The binder, a nanobody, covered a largely helical surface of a bacterial VapC family toxin from a type II toxin-antitoxin system. Hydrophobic side chains filled the middle of this patch, with polar and charged loop residues at its edge.

Target sequence: MMLIPDTNLLVRLLTQDDPAQFEWAKAVFARESILIPTTIVLETEWVLRYAYKFDKLAIFTAFNMLFGLPNVTLSEPNRVRQAMEWSQAGLDFADSLHLAAVEQGQQFSTFDEKLLAKAKTVTNVWVSSPMDGIS

Starting nanobody: EVQLVESGGGLVQTGGSLRLSCTASGSIVTFSMMGWYRQVPGTQYELVAGILSSDLLYYEDSVKGRFTISRDNAKNTLYLQMNSLKPEDTGMYYCAGVSTSSGLDSWGQGTQVTVSS

In silico complex, binder last:
């Protein structure tokens, strides 16, 4: 049976801040086939960074170990892998995940000049500013 | 802050074995997750093996069946047993730990593994 864990179950597993819930989460991940949707990955990163003050390397170490378990499947494994690589290269994870959804022939549009500069350096995604279309 | 120190690297022939050790300056139980990374010069760091708990172990596909990660809390040490070594296993191996109390990772200085043909 495929089980979809919510964000709080992942957080209990990864932070161990509730010992009883940690043991239950550990047992679930040891026994079940797990599917993690992309939205849960995104929310988990934010919770770890914002609420638990994990730095980027700690979050991605945790994700590498969790997502690499033989019984764990991501709904969009290539998108998450790409987003983690781009984020390690300097992009915010949420931005990286948004950029990783852009398909061939599509443009990513943003007013954020820092994001534009970093995305052009770090990714192969076609990025532009709405202001560039004024000619 | 807990310091991690790697040891056990060296030169070994193809098919050989090495056991890497990562010793902590304090209690290793402060790390909820630990793992071994490796880097071939000019490449990105690659997570080779990880341990979230005794029942939740990660292995990269290229090392499955050959490497075994384990941790000994009493000795404050994380191990990587590497068997059936191949030249592509050559690299600098780093121990990393994630502390749930600080939300930060710690990395060692690394130990060199060289596998000759």

All structures and binding changes were computed, with a model scoring predicted interfaces, and none was measured. Each candidate was made from the template, the best design so far, and compared with it. Numbering is sequential along each chain. Substituted residues are the binder's, and the residues they contact are the target's.

The first candidate combined two CDR2 substitutions, Ile51 to Phe and Leu56 to Arg. Ile51 had grazed Met65, while Leu56 lay against Phe29, Ala30 and Leu69. The pair was far inferior by the score and gave no reliable pose. Burying a charge in that nonpolar patch may have been costly, though the bulkier Phe51 could also be responsible.

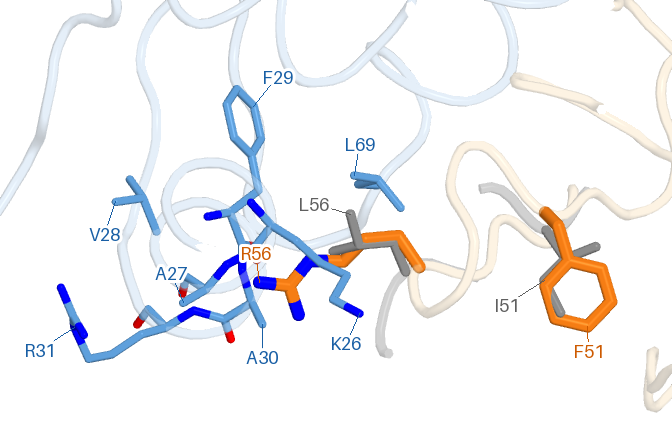
Leu56 to Arg and Ile51 to Phe, overlaid on the template's pose near target Phe29, Ala30 and Leu69, with old side chains gray, new ones orange and target residues blue. In every panel, a dashed line is a polar contact in that particular model; the discussion ignores those that don't recur across predictions.

Asp105 to Val altered a CDR3 residue resting on Leu57 and Ala58. The modelled interface improved, and this became the template. Valine kept both contacts, probably suiting these nonpolar neighbours better than a carboxylate did. Elsewhere, binder Ser32 and Leu52 gained backbone hydrogen bonds to Gln16, and binder Tyr37 packed against Thr61.

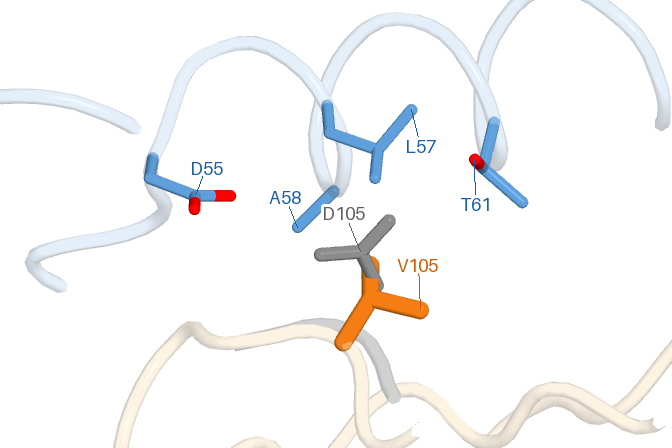
Asp105 to Val beside target Leu57, Ala58 and Thr61.

Ser53 to Val was paired with Gly103 to Ser. Ser53 had touched Lys26, and Gly103 had formed a backbone-to-backbone hydrogen bond with Asp55. Computed binding went down sharply. With no dependable pose, the loss could not be traced to either change.

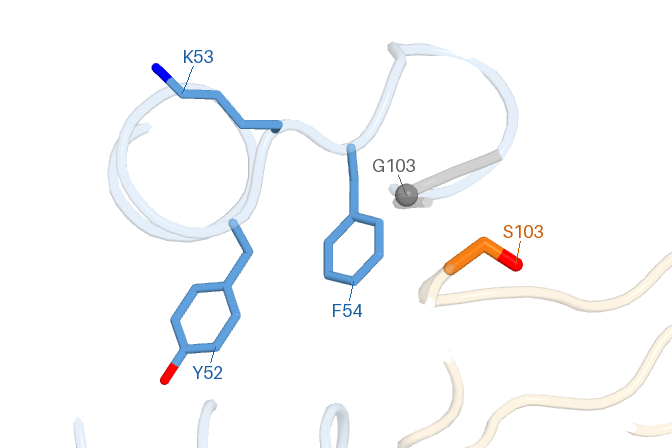
Gly103 to Ser near target Tyr52, Lys53 and Phe54.

The next candidate carried Ser53 to Ile, again next to Lys26, and Tyr58 to Lys, replacing a ring that covered Asn64, Met65 and Gly68. It was a much poorer predicted binder. The pose shifted: Ile53 reached Leu13 as well as Lys26, Lys58 retained only Gly68, and binder Ser32 lost its bond to Gln16. Losing the broad aromatic contact may have contributed, as may branching at position 53.

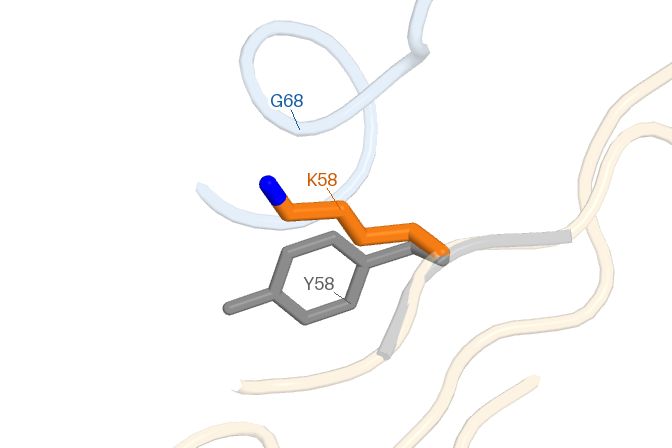
Tyr58 to Lys at target Gly68, with the template overlaid on the candidate's pose.

Leu104 to Arg changed a side chain lying against Asp55. Computed binding was essentially unchanged, so the template stayed. Arginine formed a salt bridge with Asp55, but the cost of stripping water from both charges may have offset it.

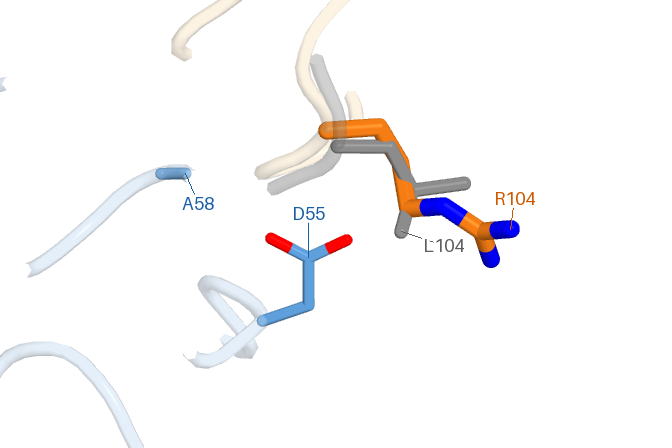
Leu104 to Arg near target Asp55 and Ala58.

In CDR1, Ser32 to Leu enlarged a residue that both packed against Gln16 and bonded to it through the backbone. The modelled interface deteriorated severely, leaving no trustworthy pose. The site probably lacked room for leucine.

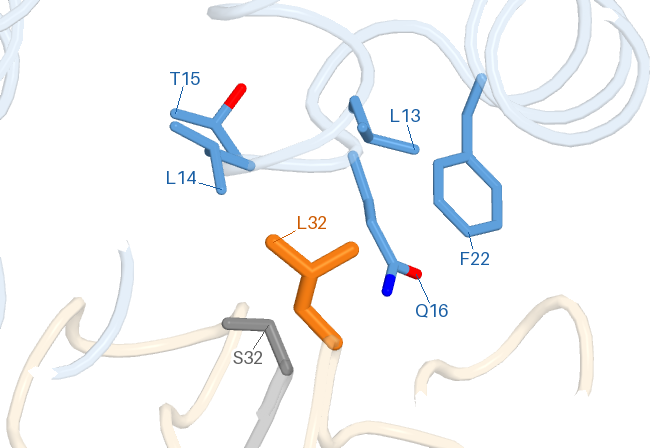
Ser32 to Leu beside target Leu14, Thr15 and Gln16.

Val98 to Pro replaced a CDR3 residue seated on Phe54 and Thr61. This candidate was markedly inferior by the score. Proline touched only Ala58, and binder Thr100 lost its hydrogen bond to the Thr15 backbone. The rigid ring probably fitted the site poorly and may have distorted the loop.

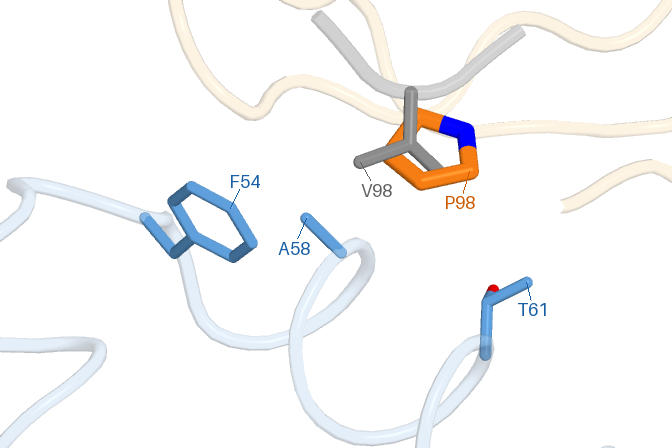
Val98 to Pro among target Phe54, Ala58 and Thr61.

Leu104 to Ile revisited the contact with Asp55. The score hardly moved, and the substitution was not kept. Isoleucine only brushed Asp55 and Ala58, suggesting that close packing here mattered little.

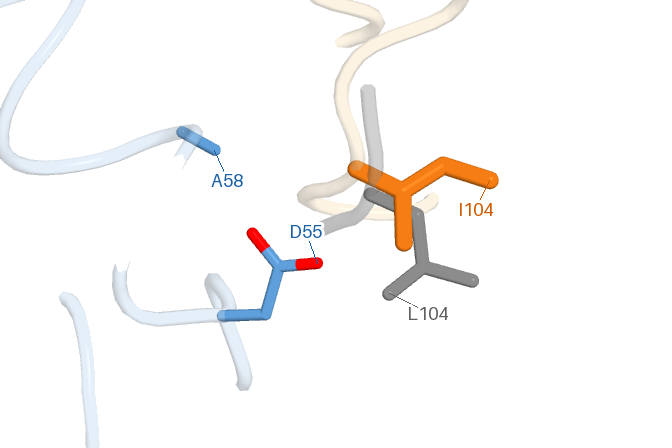
Leu104 to Ile near target Asp55 and Ala58.

Gly35 to Tyr and Gly103 to Leu added side chains to one glycine that skimmed Met65 and another that bonded to the Asp55 backbone. Computed binding went down steeply. Tyr35 reached Thr61 and Leu103 met Tyr52, Lys53 and Phe54, but the Asp55 bond disappeared, as did binder Val98's contact with Thr61. The new packing apparently displaced more useful interactions.

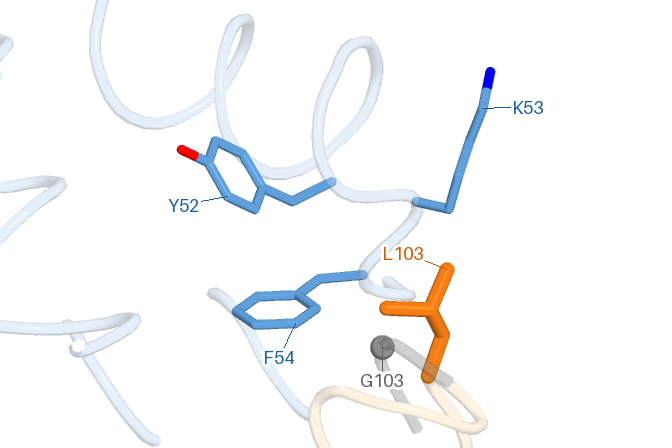
Gly103 to Leu against target Tyr52, Lys53 and Phe54.

Leu52 to Tyr came with Ser102 to Asn. Leu52 had packed against Met65 and made a backbone hydrogen bond to Gln16, whereas Ser102 scarcely reached Lys53. The result was a far poorer predicted binder, without a credible pose. Crowding by tyrosine was plausible, although it was not tested alone.

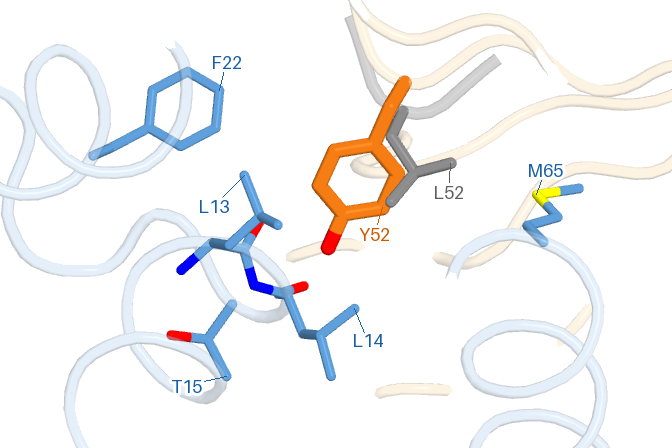
Leu52 to Tyr near target Leu13, Leu14, Phe22 and Met65.

Ser102 to Gln lengthened that same marginal neighbour of Lys53. The modelled interface deteriorated. Glutamine's contact remained equally faint, while binder Leu52 lost its bond to Gln16 and binder Leu56 left Leu13. The local contacts did not explain these distant losses.

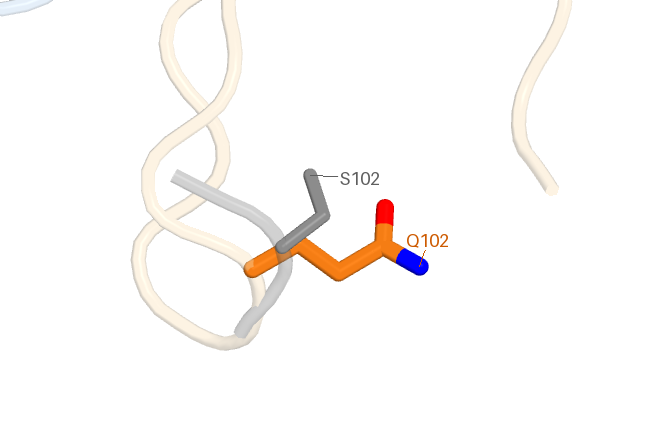
Ser102 to Gln, with no target residue close enough to be drawn.

Ile51 to Val, at the fringe of Met65, was combined with Gly103 to Leu, at the backbone bond with Asp55. The candidate proved far inferior by the score. Val51 made no persistent contact, and Leu103 touched Phe54 while binder Val98 lost it. The Asp55 bond was again absent, casting suspicion on leucine at 103 without isolating it.

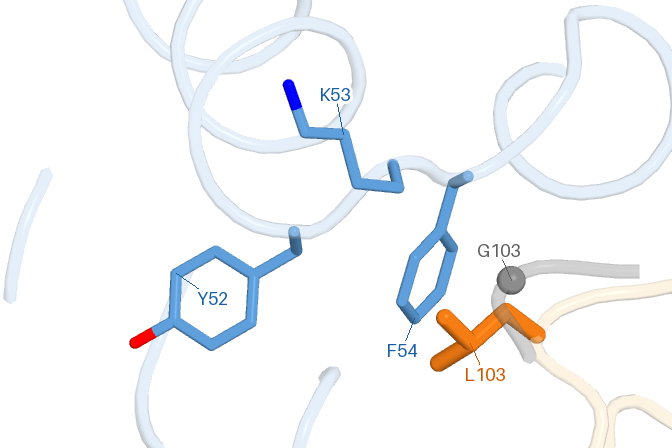
Gly103 to Leu near target Tyr52, Lys53 and Phe54.

Leu52 to Ile and Gly103 to Lys changed the residues contacting Gln16 and Met65, and Asp55, respectively. Computed binding went up, and both entered the template. Ile52 exchanged its former contacts for Leu66, and binder Ser32 gained a hydrogen bond to the Leu14 backbone, although binder Tyr37 left Thr61. Unlike leucine, Lys103 preserved the Asp55 bond while packing against Lys53 and Phe54, perhaps because its unbranched chain was more adaptable. The two contributions could not be separated.

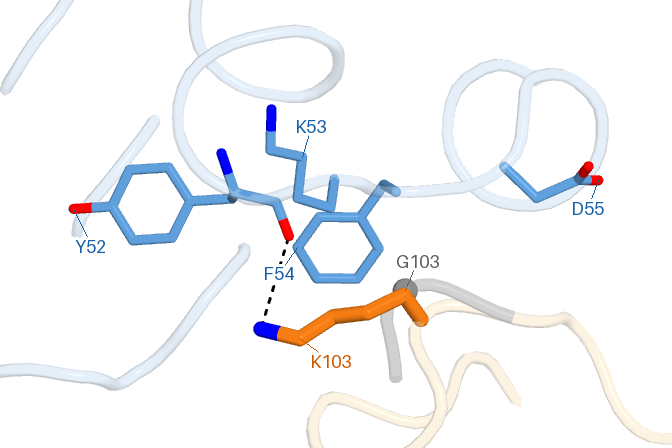
Gly103 to Lys alongside target Tyr52, Lys53, Phe54 and Asp55.

Ser32 to Ala removed a hydroxyl from the residue bonded to Leu14 and Gln16, and Leu104 to Ile accompanied it beside Asp55. Predicted binding held about level, and the template was retained. Ala32 lost the Leu14 bond but kept both Gln16 interactions, and Ile104 still met Asp55. Small size thus seemed more important at 32 than the hydroxyl.

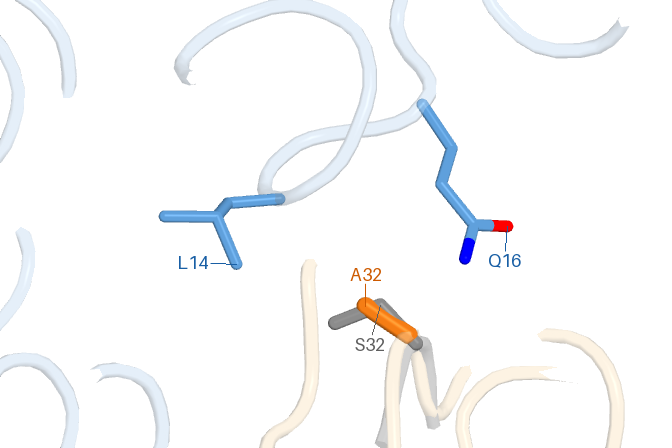
Ser32 to Ala beside target Leu14 and Gln16.

Met34 to Val and Val98 to Gln replaced a glancing contact with Met65 and a firmer one with Thr61. The modelled interface deteriorated greatly. Val34 remained peripheral, Gln98 packed against Ala58 instead, and binder Ser32 and Met33 lost their contacts with Leu14. A longer, polar side chain probably suited position 98 poorly, though Val34 may have shared the blame.

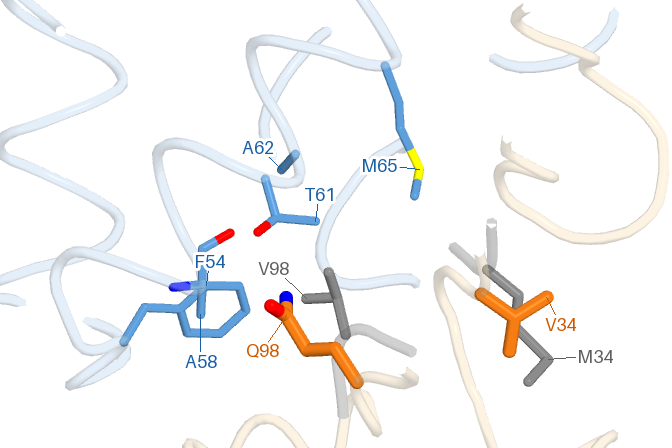
Val98 to Gln and Met34 to Val near target Phe54, Ala58, Thr61 and Met65.

Ile51 to Pro, at a position now without lasting target contact, was paired with Leu104 to Val, against Asp55. This was a considerably poorer predicted binder. Val104 kept its contact and Pro51 grazed Met65, but binder Leu56 lost Leu69. Since position 104 had tolerated other changes, proline disturbing the CDR2 backbone was the likelier cause.

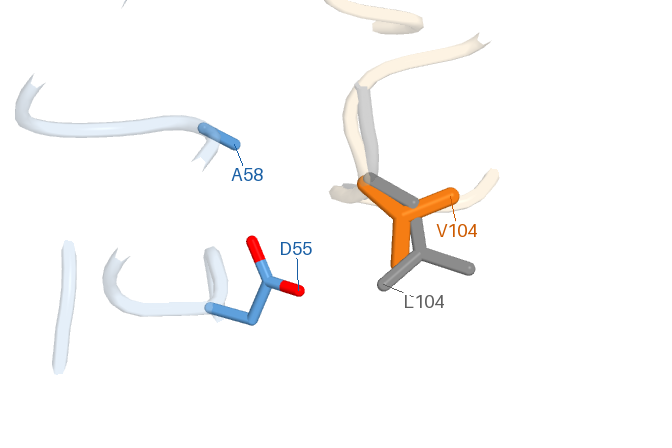
Leu104 to Val near target Asp55 and Ala58.

Met33 to Val shortened a side chain spanning Leu14, Ala62 and Met65, and Leu104 to Arg was repeated at Asp55. The pair was superior by the score and became the template. Val33 kept Ala62 and Met65, and Arg104 packed against Asp55 without a salt bridge. Binder Leu56 gained Leu13, binder Val98 gained Ala58, and binder Lys103 bonded to the Tyr52 backbone. The smaller Val33 may have allowed closer seating, but arginine had been neutral only on an earlier template, so the credit remained uncertain.

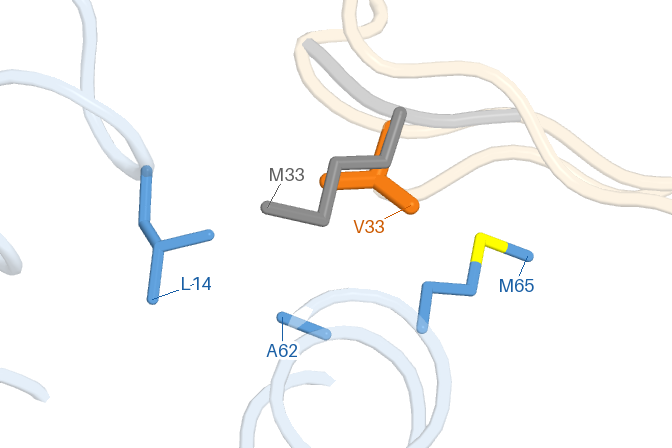
Met33 to Val among target Leu14, Ala62 and Met65.

Val98 to Ile added one carbon to the residue contacting Phe54, Ala58 and Thr61. Computed binding went down. Isoleucine kept all three and reached Ala62, but binder Val33 lost Ala62 and binder Lys103 lost its bond to Tyr52. Valine apparently already filled the available space.

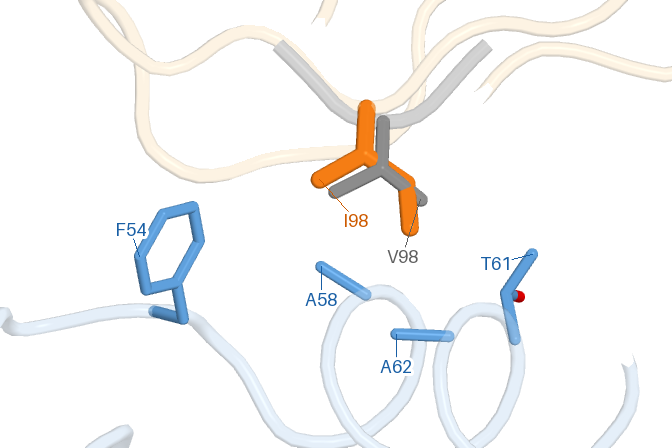
Val98 to Ile among target Phe54, Ala58, Thr61 and Ala62.

The best design carried Met33 to Val, Leu52 to Ile, Gly103 to Lys, Leu104 to Arg and Asp105 to Val. It was a far better predicted binder than the start, with a confidently modelled interface.

Final nanobody: EVQLVESGGGLVQTGGSLRLSCTASGSIVTFSVMGWYRQVPGTQYELVAGIISSDLLYYEDSVKGRFTISRDNAKNTLYLQMNSLKPEDTGMYYCAGVSTSSKRVSWGQGTQVTVSS

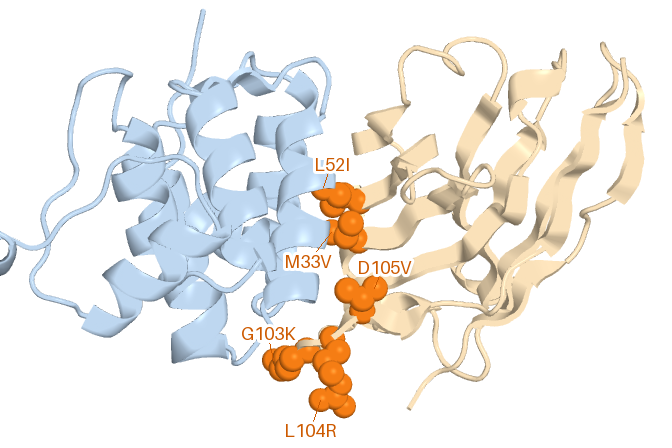
The final complex, with the target pale blue, the binder pale orange and side chains that differ from the start as orange spheres.

Overall, the predictions favored compact hydrophobic side chains against the target's helices: binder Val33 on Ala62 and Met65, Val98 on Phe54, Ala58 and Thr61, and Val105, rather than aspartate, on Leu57 and Ala58. In CDR2, they favored Ile52 on Leu13 and Leu66, Leu56 on the patch around Phe29 and Leu69, and retaining Ser53 and Tyr58, although these preferences came only from paired substitutions.

At the edge, the model preferred a small residue at binder position 32 beside Gln16, and at 103 a lysine that added packing while keeping the backbone bond to Asp55. Position 104 tolerated leucine, isoleucine or arginine. The changes to avoid, by the predictions, were leucine at 32, proline or extra bulk at 98 and glutamine at 102, and, less certainly, leucine at 103 and replacement of Ile51.